User: The target is a y4mF family transcriptional regulator from Flavobacteriales.

Target sequence: MTEKEKALLRFGMNFRKVRKSLGLSQDDVAANSDRLIKATISDTENGKRNIELTTLLDLAKGIGKPPMLLLDYDHNSDITIKDLK

Starting minibinder sequence: SSEEEEAKAMSKSFLEHAEAYFERTEKKIAGDKEGLRKLLRFINQVQEFLRAVVPDDDPEAQEKMRRYDAIKARIRALLAQ

In silico complex, binder last:
């Protein structure tokens, strides 16, 4: 995996964890955001979509949290087979 | 195009938000060396993330990375006292 692919997967895994901890569905996040749709959120959580900086702001609004919270995780965490599903 | 210009403005907005967050946090915890070490690690991690997802030749991102470097230099100086 490239460094970019690892970064995208780690971000997506963390966003899913934060979203679930807030009790929000992907549809809830889409409804609370200006432009996101469920498919984009799903792809982002699975590391399947490039993250533009505009997407970071949209996701933060979608969960009602400050943007920098979305980057507050271990950026060097190990990636396992379970994480790839 | 208008969509491309809006995307650039929103990207610039995030980079400015991050800078403001780092500076506010530094000032808030200026006397807390453990907090300053945590902030330094966080800025490093954010910069690594940005290097992975933002094009290398984006001049706005390059300028902001230099500004983040300046914030880190201030934190290192405080930690050395």
């Amino acid at each position: 995996m490239t460094e970019k692919e690892k970064a995208l997967l780690r971000f997506g895994m963390n966003f899913r964890k934060v979203r679930k901890s807030l009790g929000l569905s992907q549809d809830d996040v889409a409804a609370n955001s200006d432009r996101l749709i469920k498919a984009t959120i799903s792809d982002t959580e699975n590391g399947k979509r490039n993250i533009e900086l505009t997407t970071l702001l949209d996701l933060a609004k979608g969960i009602g949290k400050p943007p920098m919270l979305l980057l507050d995780y271990d950026h060097n965490s190990d990636i396992t087979i379970k994480d790839l599903k | 195009s208008s969509e491309e210009e809006e995307a650039k403005a929103m990207s610039k907005s995030f980079l400015e938000h991050a800078e403001a967050y780092f500076e506010r946090t530094e000032k808030k915890i200026a006397g807390d060396k453990e907090g300053l070490r945590k902030l330094l690690r966080f800025i490093n991690q954010v910069q690594e993330f940005l290097r992975a997802v933002v094009p290398d030749d984006d001049p706005e991102a390059q300028e902001k990375m230099r500004r983040y470097d300046a914030i880190k230099a201030r934190i290192r100086a405080l930690l050395a006292q």

Advisor: All structures and substitution effects here are inferred from a computational model's assessment of the interface, not measured.

User: What does L15->Y + F22->N do to the starting binder?

Advisor: In the binder's first helix, L15 rests on target L53 and F22 on target M68. The pair is predicted to be very harmful. No reliable binding pose emerges, so the cause is uncertain, but both substitutions bring polar groups to greasy contacts.

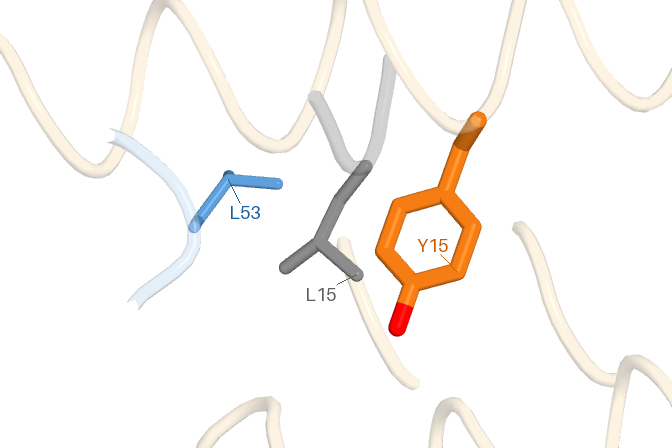
L15->Y beside target L53, with the old side chain gray, the new one orange and target residues blue. Here and below, any dashes link polar atoms that lie close in one sampled model; some don't hold up in repeat predictions, and the text doesn't count them.

User: How about M10->T + Q45->L?

Advisor: M10 lies against target R35, T54 and L57, while Q45, in the second helix, meets target H75. This variant is expected to be a weaker binder. The pose shifts, putting T10 on target N50 and L45 on target L71 and D72. Binder F14 loses target L57 and P67, which may account for some of the cost.

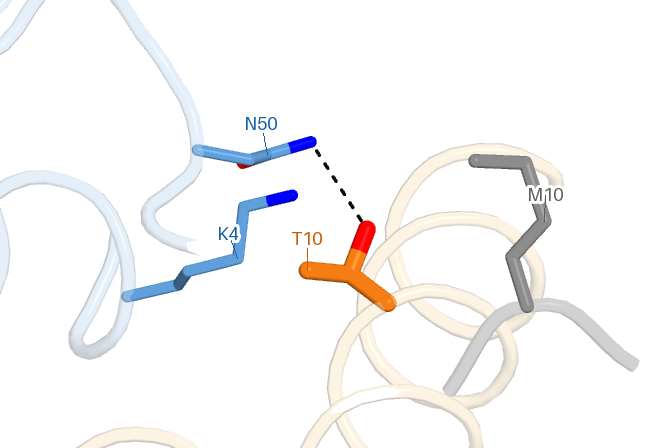
M10->T with target K4 and N50, the old binder overlaid on the new pose.

User: And L15->R + Y21->E?

Advisor: L15 touches target L53, and Y21 touches target M68. The change is predicted to diminish binding sharply. The binder has no dependable placement, plausibly because charged side chains make poor partners for leucine and methionine.

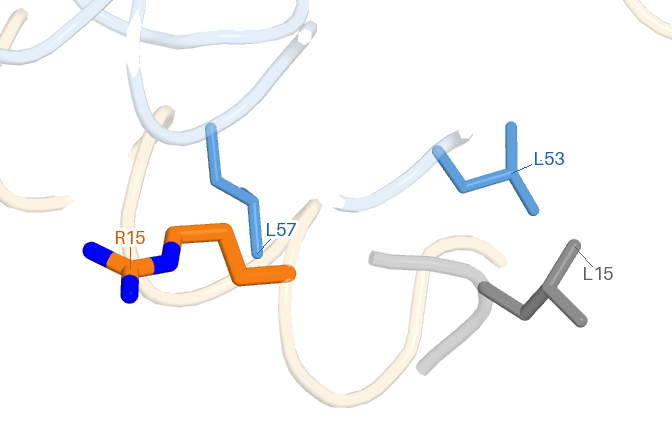
L15->R with target L53 and L57, overlaid on the earlier pose.

User: What happens with A18->D + L50->A?

Advisor: A18 sits against target M68, and L50, in the second helix, against target L53. Together the substitutions are predicted to be strongly deleterious, leaving the pose uncertain. Aspartate may bury an unpaired charge, while alanine may leave a gap.

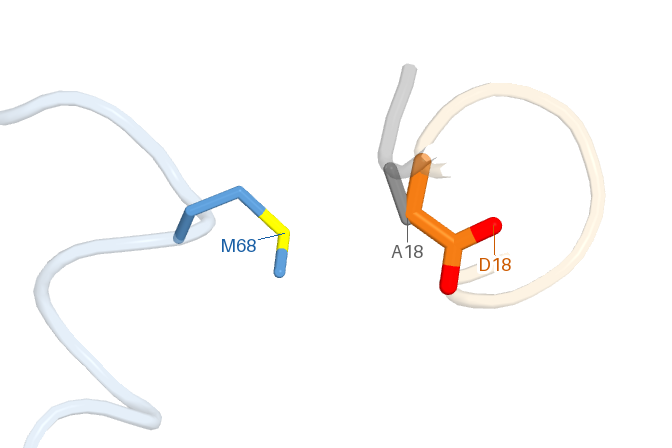
A18->D with target M68, overlaid on the earlier pose.

User: What about Y21->D + V46->W + F49->R + V54->F?

Advisor: Y21 meets target M68, V46 target M68 and L71, and the loop residue V54 target L53. F49 nestles among target F11, I51, L71 and H75. A much weaker binder is expected, and no convincing complex forms in the model. Crowding from the larger rings or charge on hydrophobic surfaces could be responsible.

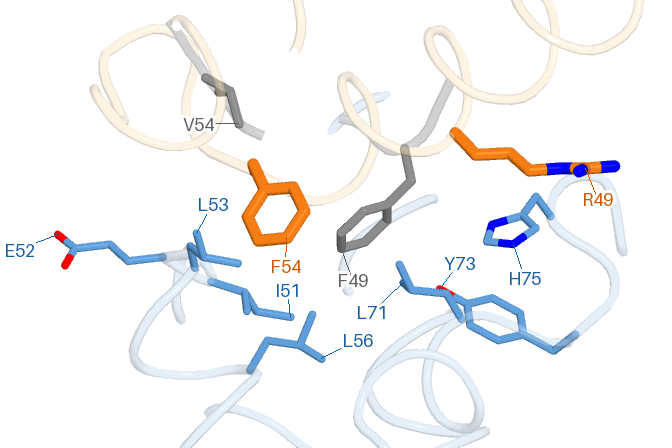
F49->R + V54->F with target I51, E52, L53, L56, L71, Y73 and H75.

User: How does Y21->V + L50->K fare?

Advisor: Y21 leans on target M68 and L50 on target L53. This pair is predicted to be severely harmful. The new contacts cannot be assigned, but valine has less reach than tyrosine, and lysine probably suits the target leucine poorly.

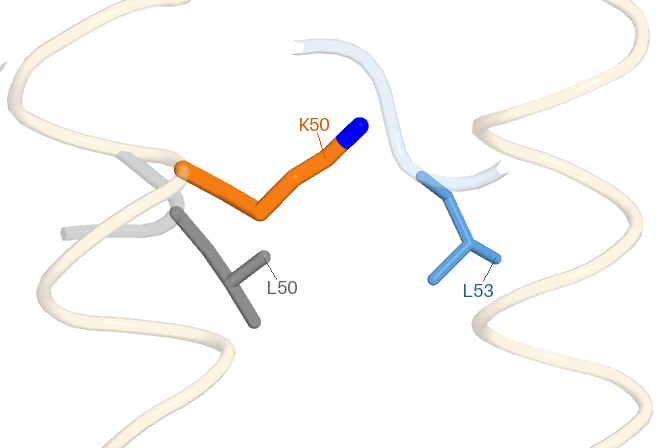
L50->K beside target L53.

User: What does A7->S + H17->A do?

Advisor: In the first helix, A7 only grazes target T54, while H17 contacts target P67 and M68. The variant is predicted to diminish binding greatly. S7 brushes target E52 and T54, A17 has no lasting contact, and binder V46 loses target M68. Thinner coverage of that methionine is a likely contributor.

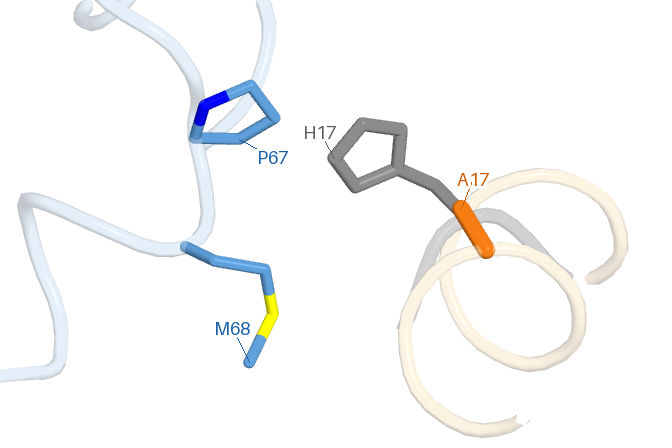
H17->A with target P67 and M68.

User: And H17->E + F42->A + F49->L + L50->M?

Advisor: H17 touches target P67 and M68. In the second helix, F42 covers target M68, L71 and D72, F49 target F11, I51, L71 and H75, and L50 target L53. The combination is predicted to be highly deleterious. Its pose is unresolved, perhaps because removing both phenylalanine rings takes away too much packing surface.

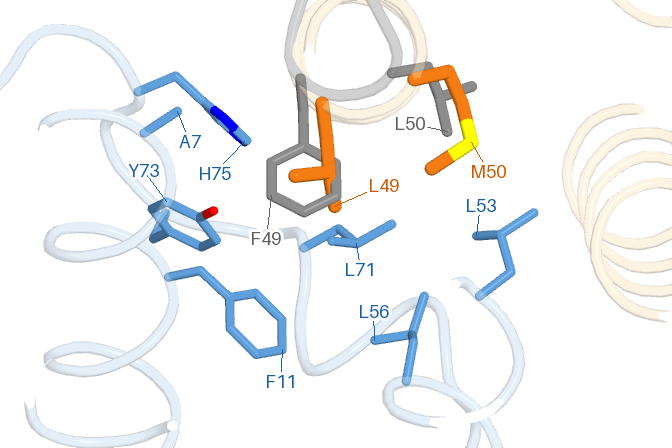
F49->L + L50->M with target A7, F11, L53, L56, L71, Y73 and H75.

User: What about F49->M + V54->S?

Advisor: F49 occupies the patch around target F11, I51 and L71, and V54 borders target L53. This is expected to be a far weaker binder, with no trustworthy pose. Methionine may not replace a flat, rigid ring, and serine offers little nonpolar surface.

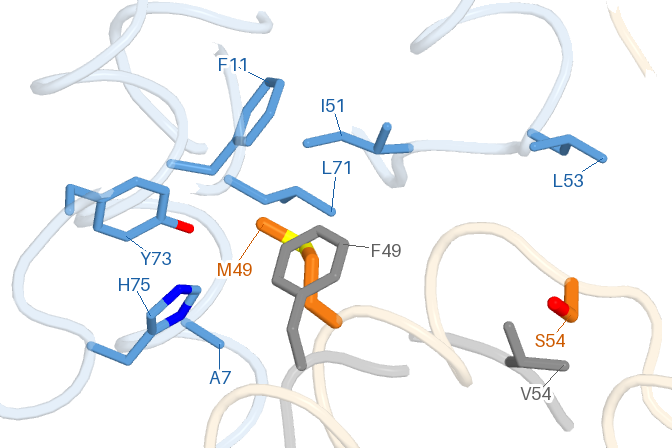
F49->M + V54->S with target A7, F11, I51, L53, L71, Y73 and H75.

User: How does E6->A + A7->K + F22->N + V46->L compare?

Advisor: E6 forms a salt bridge with target R35, A7 skims target T54, F22 meets target M68, and V46 meets target M68 and L71. The set is predicted to be very harmful, and the binder's placement is unclear. Losing the salt bridge could matter, as could F22->N, which also appears in an earlier setback but never alone.

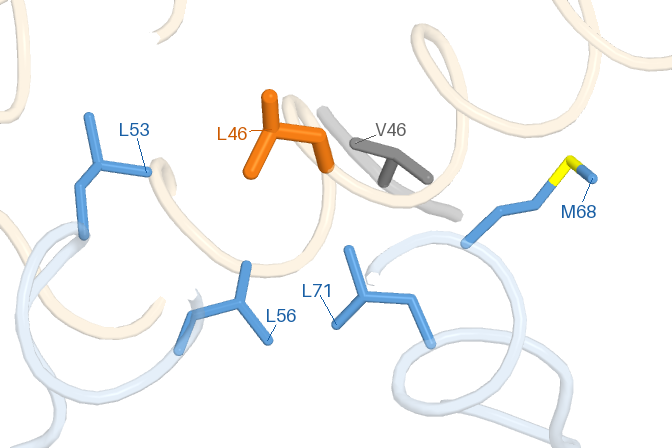
V46->L with target L53, L56, M68 and L71.

User: What happens with S11->L + Q45->T + V53->Y + V54->M?

Advisor: S11 and V54 contact target L53, Q45 contacts target H75, and V53 lightly brushes target L8, N50 and I51. These substitutions are predicted to diminish binding steeply. There is no credible pose to explain why, though bulkier residues at 11, 53 and 54 might hold the partners apart.

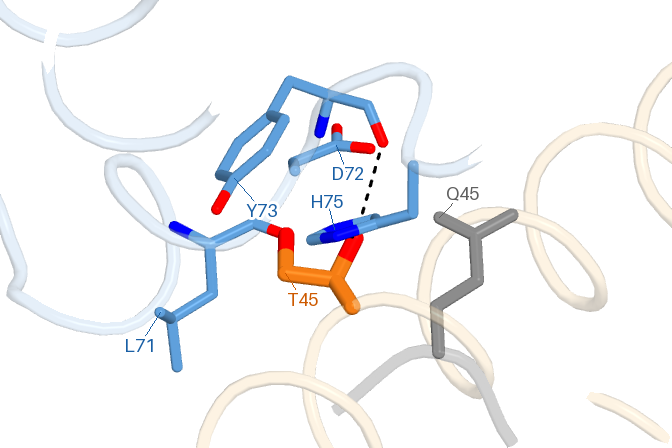
Q45->T with target L71, D72, Y73 and H75.

User: And F14->M + Y21->I?

Advisor: From the first helix, F14 spans target L53, L56, L57, P67 and M68, with Y21 also on that methionine. A much weaker binder is expected. The model finds no firm arrangement, suggesting that hydrophobicity alone may not replace the shape of these rings.

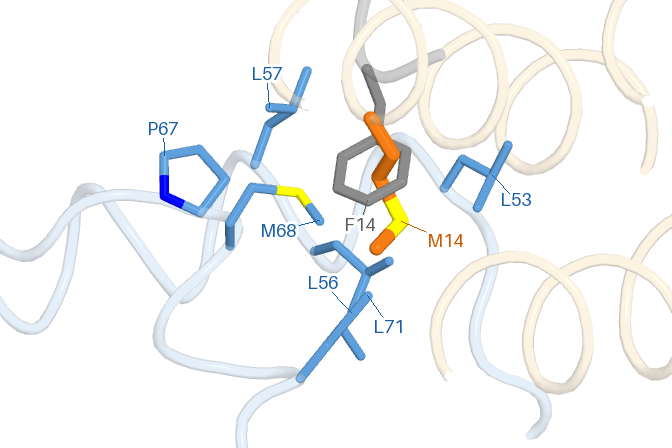
F14->M with target L53, L56, L57, P67, M68 and L71, overlaid on the earlier pose.

User: What about S11->D + Q45->N?

Advisor: S11 lies against target L53 and Q45 against target H75. The pair is predicted to boost binding greatly and becomes the current lead. D11 still touches target L53, while N45 hydrogen-bonds to target R10 and rests on target Y73. New salt bridges join binder R41 to target D74 and binder E48 to target R10, although binder M10 and L15 lose some packing. The shorter amide may let this polar network form, but either substitution could drive the gain.

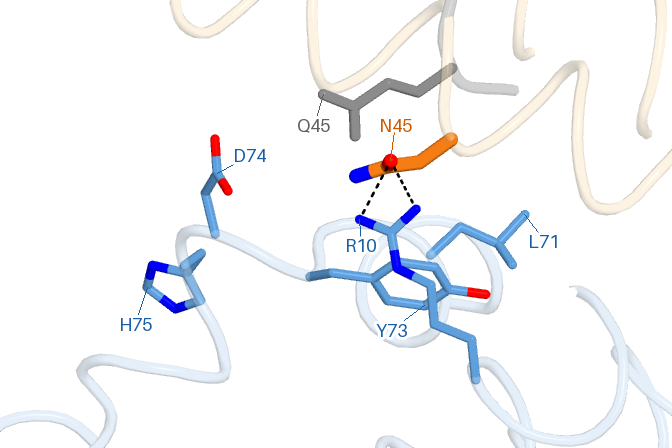
Q45->N with target R10, L71, Y73, D74 and H75.

User: On that lead, what does A7->Q + F42->L do?

Advisor: A7 just reaches target T54, and F42 covers target M68, L71 and D72. The change is predicted to be neutral and is not carried forward. Q7 hydrogen-bonds to target E52, L42 keeps the phenylalanine's partners, and binder A18 loses target M68. Gains and losses may cancel, and position 42 does not appear to require a ring.

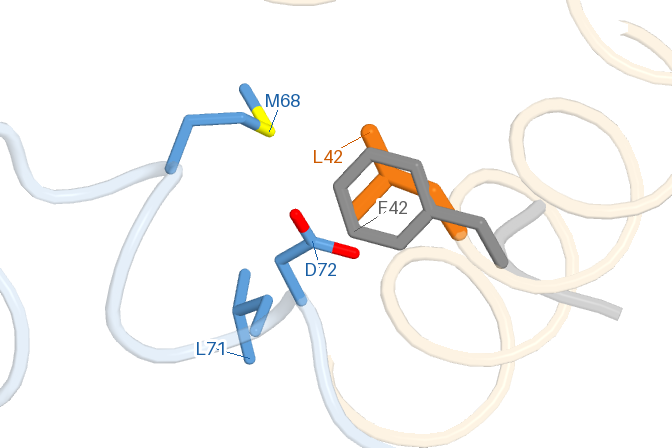
F42->L with target M68, L71 and D72.

User: How about S13->A + K38->R + F42->H + E60->I?

Advisor: Only F42 has steady partners, target M68, L71 and D72; S13, K38 and E60, in the first, second and third helices, have none. This variant is predicted to be beneficial and becomes the current lead. R38 forms a salt bridge with target D72, and H42 keeps the packing while hydrogen-bonding to the backbone of target M68. Binder N45 trades its bond to target R10 for bonds to the backbone of target L71 and Y73. These polar links probably help, though no substitution is isolated.

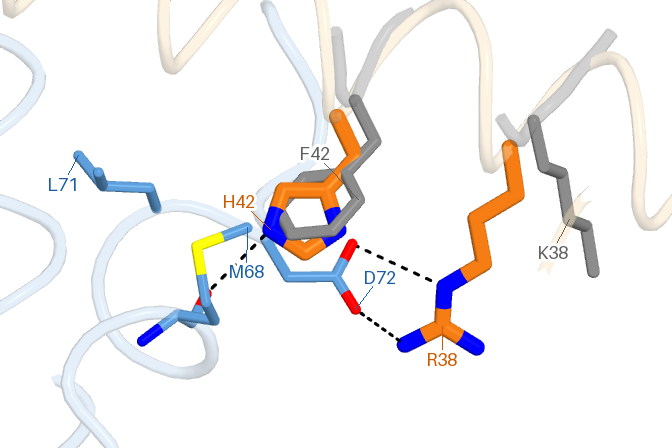
F42->H + K38->R with target M68, L71 and D72.

User: And N45->D + A52->K?

Advisor: N45 bonds to the backbone of target L71 and Y73, and A52, further along the second helix, touches target K4 and L8. Against the current lead, the pair is predicted to be strongly deleterious. D45 loses those bonds and meets target H75, while K52 contacts target E3, K4 and A7. Binder H42 loses target M68, and binder E48 its salt bridge. Aspartate cannot donate hydrogen bonds as asparagine does, which may unravel the network, and lysine's bulk could also interfere.

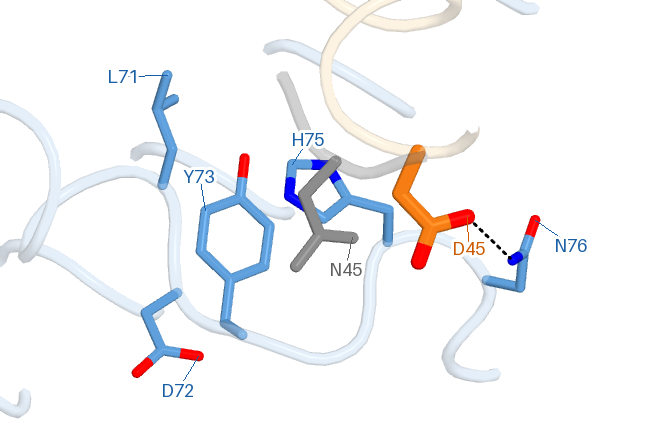
N45->D with target L71, D72, Y73, H75 and N76.

User: What happens with H42->Y + F49->W?

Advisor: H42 contacts target M68, L71 and D72, bonding to the methionine's backbone, and F49 now sits among target F11, I51, L53, L56 and L71. This is expected to be a far weaker binder than the current lead. Both new rings keep those contacts, and only binder F14's contact with target P67 disappears. That hardly explains the drop, though the larger rings might strain the fit.

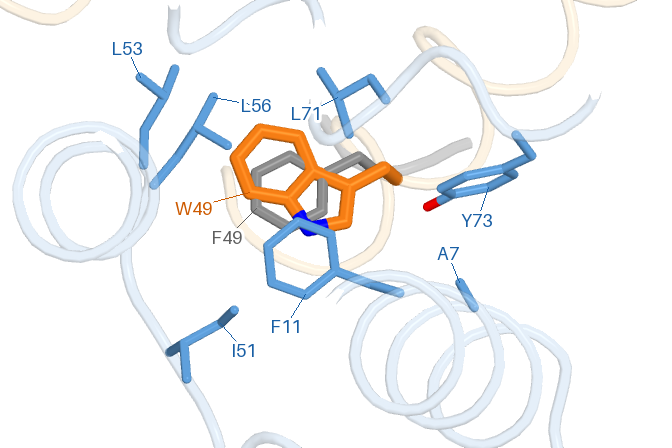
F49->W with target A7, F11, I51, L53, L56, L71 and Y73.

User: Which design is best overall?

Advisor: It carries S11->D + S13->A + K38->R + F42->H + Q45->N + E60->I. Its interface is confidently modelled, and it is expected to be a much stronger binder than the start.

Final sequence: SSEEEEAKAMDKAFLEHAEAYFERTEKKIAGDKEGLRRLLRHINNVQEFLRAVVPDDDPIAQEKMRRYDAIKARIRALLAQ

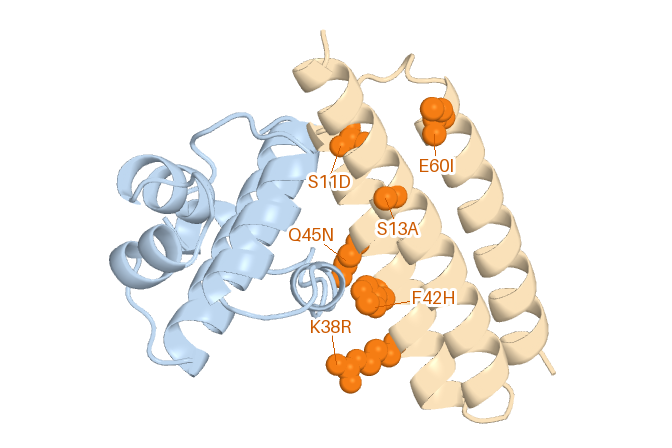
The whole final complex, with the target pale blue, the binder pale orange and side chains that differ from the start as orange spheres.

User: What does this target want from a binder?

Advisor: The predictions favor a hydrophobic center with a polar rim, although substitutions always come in groups, so individual roles are inferred. Binder F14 and F49 anchor the center, around target L53 and L56. Binder A18, Y21, F22 and V46 cover target M68, while binder L50, V53 and V54 supply nonpolar surface for target L53.

At the rim, the predictions favor histidine at binder position 42 and asparagine at 45 to bond with the target backbone, arginines at 38 and 41 near target D72 and D74, and glutamate at 48 for target R10. Aspartate is accommodated at binder position 11.

They disfavor combinations that put charge at binder positions 15, 18, 21, 49 or 50, replace either central phenylalanine, trim H17 to alanine, or exchange the amide at 45 for an acid.